Student: Which surface of the target, a MoaD/ThiS family protein from Alphaproteobacteria, does this antibody Fv cover?

Target: MVKILFLGWLKEKAGGAERQVDLPDMATPEELIAFVAQGDTALADQLAEPSIRIIINKSILVDKILPDGIEEVAFMPPLSGG

Starting design: VH: QVQLQESGPGLVKPSETLSLTCTVSGGSISSEFVEWGWIRQPPGKGLEWIGSIFGTGIADYNPSLKSRVTISVDTSKNQFSLKMNSMTAADTAVYYCARHTITIKSDPDPGIVIDDQYWGQGTLVTVSS VL: QSALTQPPSVSGAPGQRVAISCTGSSAKVLAGGDVHWYQQLPRTAPKLLIYGNDKRPSGVPDRFSGSQSGTSASLVITGLQPEDEADYFCQSYDSSDGYEVFGTGTKVTVL

A model of the two together, with the target as the first chain:
């Protein structure tokens, strides 16, 4: 089970701040977003916006390839001013 | 410990480009969970967000200003910069740089924790002939 | 027109409770509950007072509290002190356009 966090105002878009999922093997952030959104195209589009940061195991994802051993994924919105 | 200081011209002519620099001491711009931002305040009026950079260099901008604003980082000088083209009298304001340090909390209540905030003292920019 | 409207001023005596409202022009501005509050003392830079609707940064007294419901948010100051005389701004993220917006500002006067 992998913990998925929707931080800040993203929790409203996702219907809650947290999900627990069985994350399959996958290589790219795009695959991760598609899986997490589970057919909710509005959520998938939101999570794919360039301003949304993906944080895996407490580290900001900067590569186009997902790391091994994912235990936690957080989606973080822009934070200017707070 | 962390200190921010804005520098740049106090007077800009209409249609010219404003360049401001925020010099950071006591901390690193390249820190992963730090957001740097530019905010302005016309004299006697409210606050307006201009834009920000999260520590990896990804910039976000106020859509109403985005076409003429560039925010950039020079990590070798520990400086955070604002460039704004096509200045008008409506752009007369005090310009602030600001910094927030965050922690991501995953349990028991997931969320963002803002650990620290720092602001420069502000610099007045007047747009006048 | 600001998307977030605040009363221009509120006042109270030392020790009293004051509340400052922040009202969004649409549900898209305040929906999701991500409202921040800033205090600006005279002739100083703003300071983050409340973030994420109801959380206080380190060093902010617990007599400051925030809440959000629907298209409205509120900052409450209990035990009002003379040093609380300042301008207060709410801030929220416009989820439809993806940018930060500040409220119109409220001057708190301590009588």

Tutor: It covers a largely hydrophobic face around L5, L7, I55, I60 and M76, edged by charged residues and W9, plus the tail from P78 to G82. Numbering runs sequentially along each chain; H: and L: mark the binder's heavy and light chains, and target residues have no prefix. All structures and binding outcomes here are computed, not measured.

Student: Is a design with H:F33L, H:E35P, H:T56G and L:Y93F predicted to bind worse than the start, our running best?

Tutor: Yes, worse. Originally H:F33 rests against I55, K58 and I60, H:E35 against L79 and S80, and L:Y93 against W9 and P78, while H:T56 has no lasting contact. The variant cannot be placed reliably. Proline and glycine may disturb the loops, but no single change can be blamed.

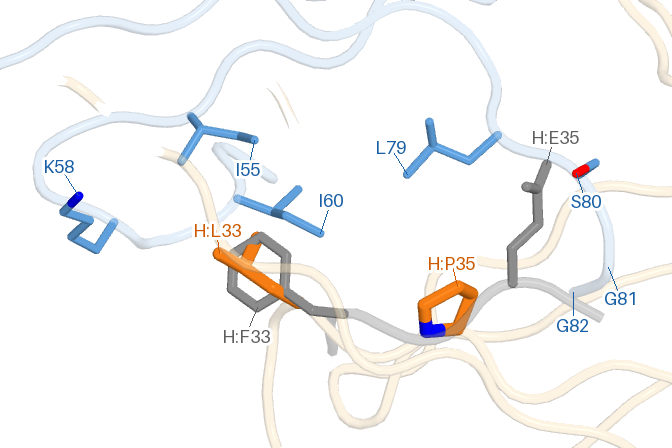
H:F33L and H:E35P near target I55, K58, I60 and L79 to G82, with old side chains gray, new ones orange and target residues blue. Only one of the repeated predictions is pictured each time, with dashes for its possible hydrogen bonds; the discussion ignores those that don't recur across predictions.

Student: Do H:E35Y, H:F54W, L:S95R and L:E100F make a stronger or weaker binder?

Tutor: Stronger, by prediction, so this becomes the running best. In CDR-L3, L:F100 lies along P78 to G81, where glutamate met only S80, and L:R95 reaches W9, though close to the like-charged K13. H:W54 keeps the contacts with R53, I60 and M76, while H:Y35 only grazes the tail. A hydrogen bond to the G81 backbone now comes from H:W49 instead of L:Y38. An aromatic ring plausibly suits this uncharged stretch, but the four changes share the credit.

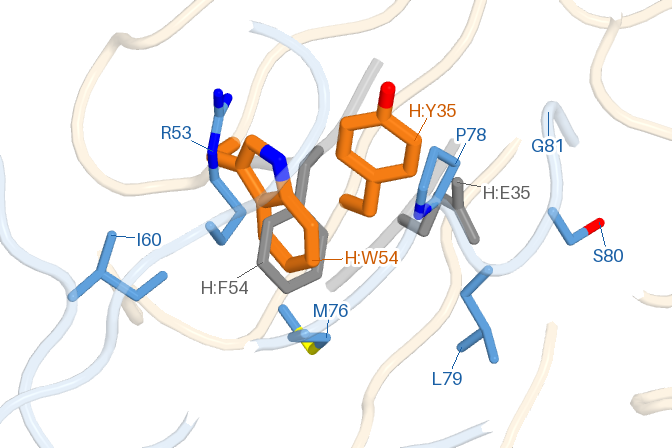
H:F54W and H:E35Y with target R53, I60, M76 and P78 to G81.

Student: If H:P110Y were made, would binding suffer?

Tutor: Yes, predicted binding suffers greatly. This CDR-H3 proline sits against L5 and A17, and with tyrosine no dependable pose emerges. The spot probably needs a compact side chain, or the loop needs proline's rigidity.

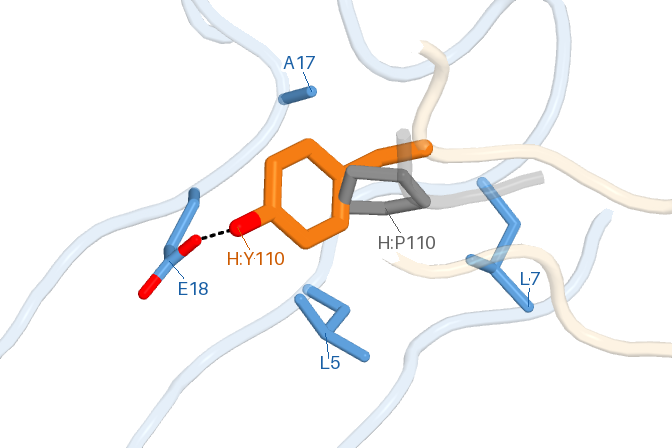
H:P110Y with target L5, L7, A17 and E18.

Student: Following L:F100W, how does the binder compare with the running best?

Tutor: It is expected to bind worse. Tryptophan still covers P78 to S80 and hydrogen-bonds to the L79 backbone, but leaves G81, and L:H36 loses its own bond and contact with L79. The larger ring may simply displace a useful neighbour.

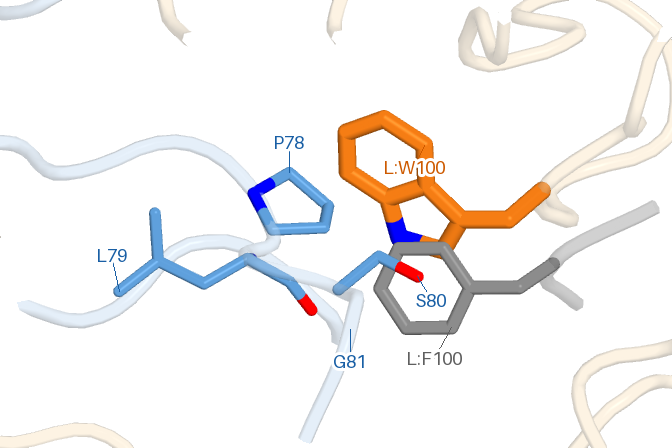
L:F100W with target P78 to G81.

Student: Is binding preserved, improved or reduced following H:F33P, H:G111N, H:I112Y and L:R95K?

Tutor: Sharply reduced in the prediction. The changes replace H:F33 against I55, K58 and I60, H:I112 against L7, M76 and L79, H:G111 at the edge of L7, and L:R95 beside W9. No trustworthy pose remains, so disruption of the hydrophobic centre is only a guess.

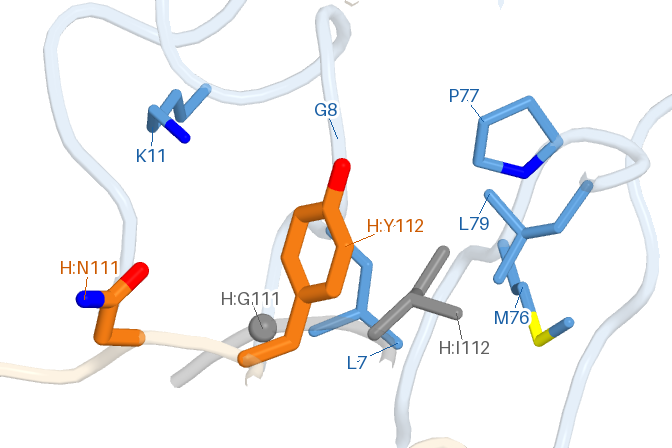
H:I112Y and H:G111N with target L7, G8, M76, P77 and L79.

Student: Is the variant with H:I102V, H:I104Y, H:S106K and L:D34A worse at binding than the running best?

Tutor: Yes, it is computed to be far worse. In the running best, H:I102 meets M76 and L79, H:I104 meets L7 and I55, H:S106 hydrogen-bonds to K58 and E72, and L:D34 touches W9. Tyrosine could crowd the hydrophobic patch and lysine could repel K58, but the variant's placement is too uncertain to tell.

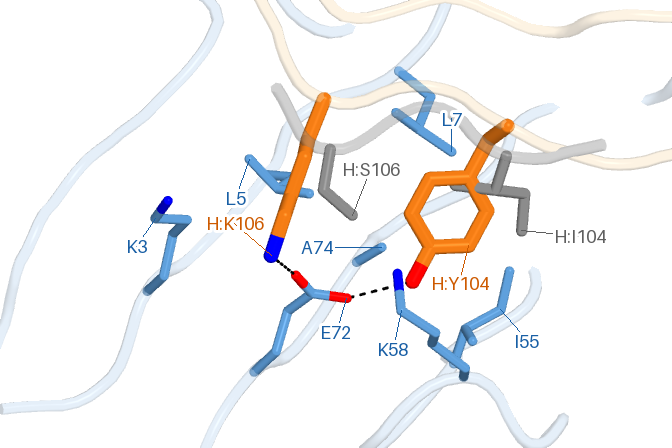
H:I104Y and H:S106K with target K3, L5, L7, I55, K58 and E72.

Student: Do H:W54F, H:T56N, L:V29I and L:F100W give a stronger or weaker binder?

Tutor: A much weaker one, as modelled. In CDR-H2, H:F54 keeps I60 and M76 but lets go of R53, and H:N56 merely brushes I60 and V62, where threonine sat snugly. Neither residue at L:29 engages the target. L:W100 again bonds to the L79 backbone while L:H36 loses contact with L79. That change is unfavorable alone, and looser CDR-H2 packing may add to the cost.

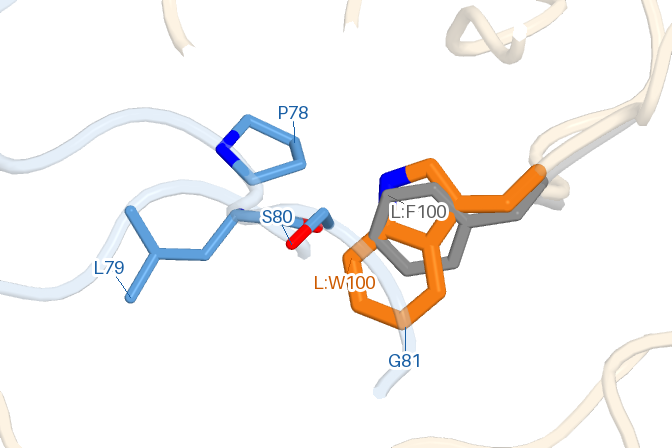
L:F100W with target P78 to G81.

Student: With H:H100E, would binding suffer?

Tutor: No, it is predicted to improve, giving a new running best. At the base of CDR-H3, histidine hydrogen-bonds to the G82 backbone; glutamate stays against G82 but bonds to S80. H:Q117 also engages S80 and G82, and H:I112 reaches P77, while L:Y38 and L:Q91 give up bonds to S80. The carboxylate, a good hydrogen-bond acceptor, seems to help seat the tail against the heavy chain.

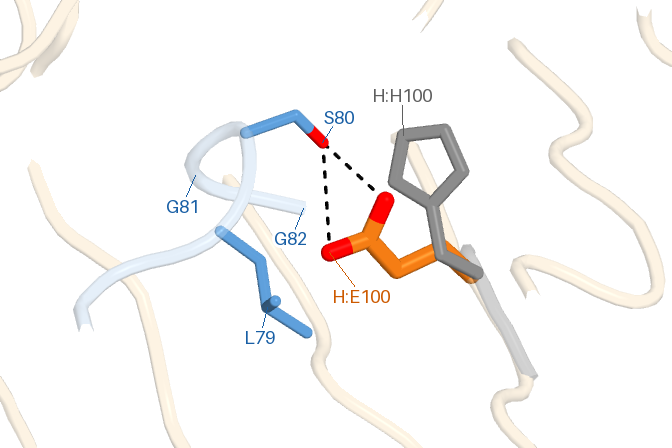
H:H100E with target L79 to G82.

Student: Following L:Y93R, how does the binder compare?

Tutor: Its predicted binding is worse. Tyrosine lies against S51 and P78; arginine leaves them for W9 and a salt bridge with E49. L:R95 also loses W9, and H:I112 loses P77. An exposed charge pair apparently cannot replace a ring stacked against proline.

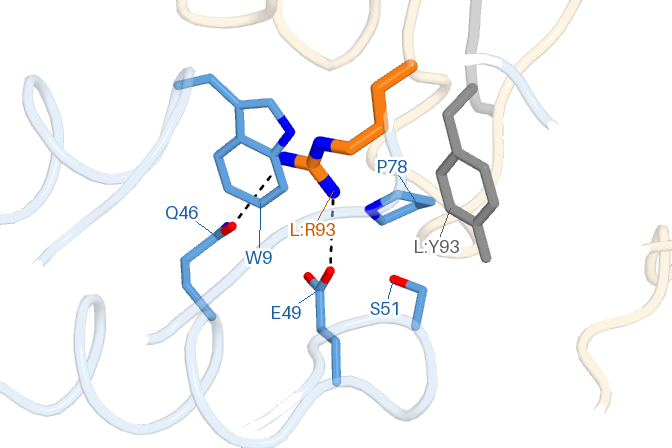
L:Y93R with target W9, Q46, E49, S51 and P78.

Student: Is binding preserved, improved or reduced following H:G37N?

Tutor: Preserved, in the model, and the change is not kept. Glycine hardly reaches G81 and G82, whereas asparagine contacts both and bonds to the G82 backbone. L:Q91 gains a bond to the G81 backbone, but H:W49 and H:S52 lose theirs, so gains and losses may cancel.

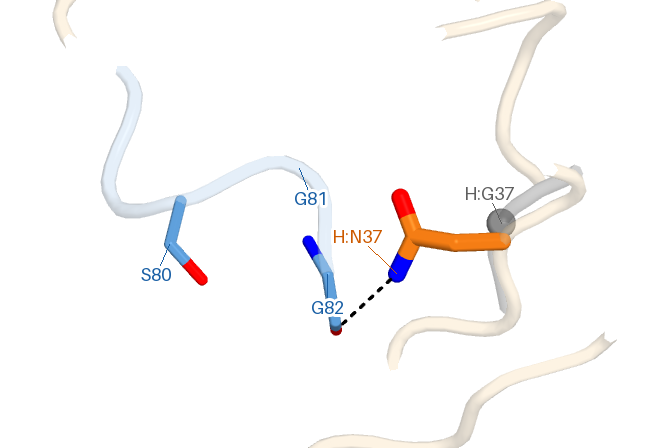
H:G37N with target S80, G81 and G82.

Student: Is a design with H:G37Q, H:D60R, H:E100D and L:Y93F worse at binding than the running best?

Tutor: Yes, the prediction is worse. H:D60 forms a salt bridge with R53; arginine puts a like charge there, despite bonding to the S51 and G82 backbones. The shorter H:D100 loses the bond to S80, and H:Q117 loses its bonds to the tail. H:Q37 touches G81, and L:F93 keeps tyrosine's partners. The changes at H:60 and H:100 are likely suspects, though neither is isolated.

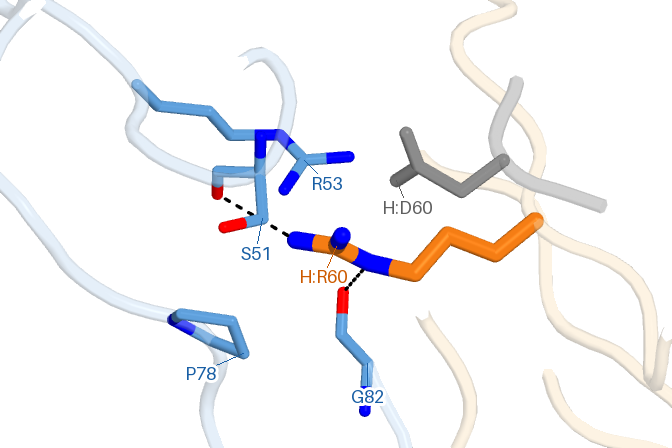
H:D60R with target S51, R53, P78 and G82.

Student: Do H:Y35K, H:I102V, H:S106P and L:F100Y make it stronger or weaker?

Tutor: Weaker, according to the computation. H:K35 trades contact with G81 and G82 for a bond to the S80 backbone, H:V102 keeps L79 but not M76, and H:P106 has no hydroxyl for K58 and E72. L:Y100 retains its contacts and adds a bond to the L79 backbone, while H:W49 and H:S52 release G81. Several small losses may be accumulating.

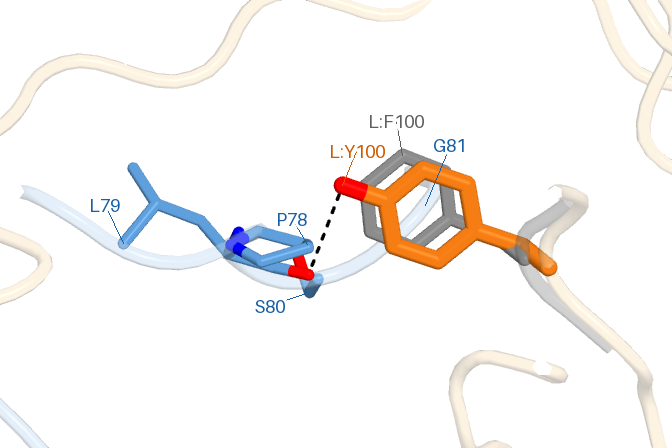
L:F100Y with target P78 to G81.

Student: If H:E32D were made, would binding suffer?

Tutor: No, it is expected to hold steady, and the running best stays. This CDR-H1 glutamate hydrogen-bonds to S59 and the I60 backbone, while aspartate only skims I60. The contacts don't explain why so little changes; perhaps water competes for these bonds anyway.

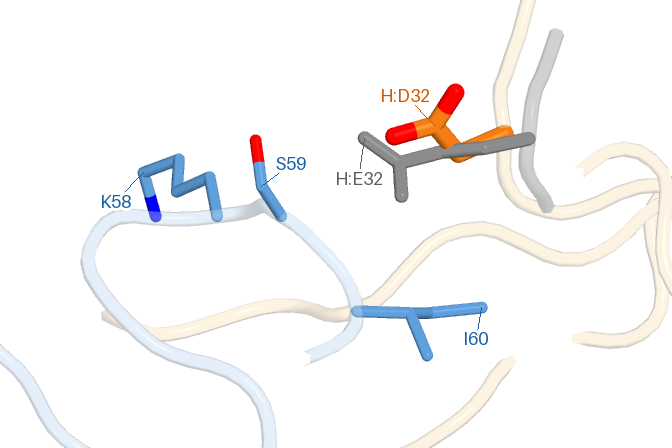
H:E32D with target K58, S59 and I60.

Student: Following L:G32V, how does the binder compare?

Tutor: It is predicted to bind comparably, so the change is dropped. Glycine in CDR-L1 just grazes W9 and K13. Valine settles against K13, while H:I112 loses P77. Touching a flexible lysine at the rim probably offers little.

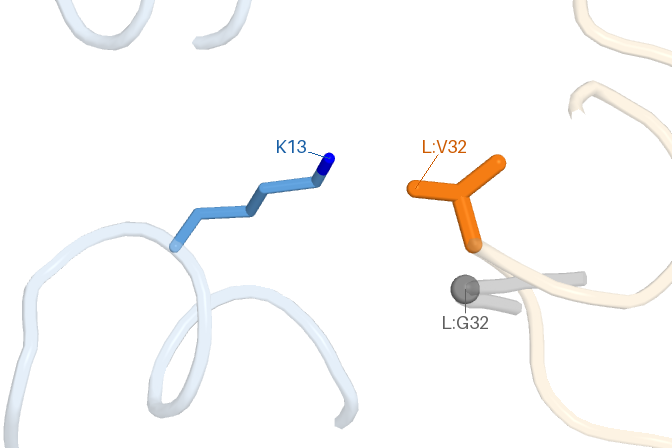
L:G32V with target K13.

Student: Is binding preserved, improved or reduced following L:G32T, L:G33I, L:Y93L and L:R95M?

Tutor: Greatly reduced, as predicted. Two glycines near W9 gain branched side chains, the ring against S51 and P78 goes, and so does the arginine beside W9. The variant has no credible pose, leaving the cause open, though valine alone is tolerated at L:32.

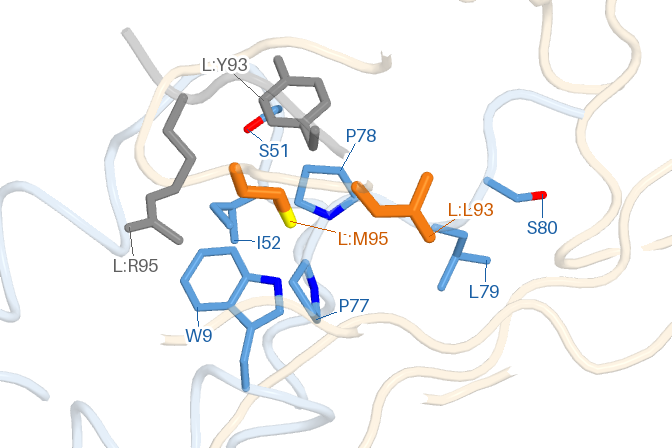
L:R95M and L:Y93L, laid onto the earlier design's pose, with target W9, S51 and P77 to S80.

Student: Which design is best overall?

Tutor: The one carrying H:E35Y, H:F54W, H:H100E, L:S95R and L:E100F. It is predicted to bind far better than the start, with moderate confidence in the modelled interface.

Final design: VH: QVQLQESGPGLVKPSETLSLTCTVSGGSISSEFVYWGWIRQPPGKGLEWIGSIWGTGIADYNPSLKSRVTISVDTSKNQFSLKMNSMTAADTAVYYCARETITIKSDPDPGIVIDDQYWGQGTLVTVSS VL: QSALTQPPSVSGAPGQRVAISCTGSSAKVLAGGDVHWYQQLPRTAPKLLIYGNDKRPSGVPDRFSGSQSGTSASLVITGLQPEDEADYFCQSYDRSDGYFVFGTGTKVTVL

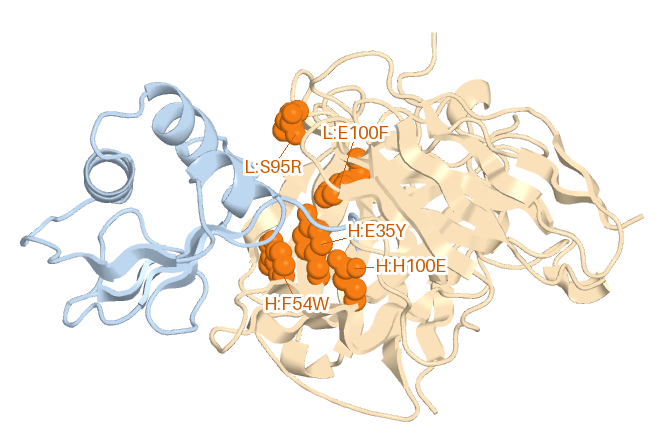
The whole final complex, with the target pale blue, the binder pale orange and side chains that differ from the start as orange spheres.

Student: What does this target want from a binder?

Tutor: The predictions favor nonpolar cover for its hydrophobic face: aromatics at H:33 and H:54, isoleucines at H:102, H:104 and H:112, and proline at H:110. Along the tail they favor phenylalanine at L:100, tyrosine at L:93 and glutamate at H:100 for S80, with H:Y35 and H:W49 beside G81. Around the edge, the best design pairs H:D60 with R53, H:D107 with K3, and H:S106 with K58 and E72. Single changes speak directly for H:E100, H:P110, L:F100 and L:Y93; the rest is inferred from contacts and grouped changes.

The predictions disfavor tyrosine at H:110, tryptophan at L:100, arginine at L:93 and, less certainly, positive charge facing R53. The single changes at H:32, H:37 and L:32 make little predicted difference, and a new hydrogen bond to the tail seems worth little when it displaces an existing one.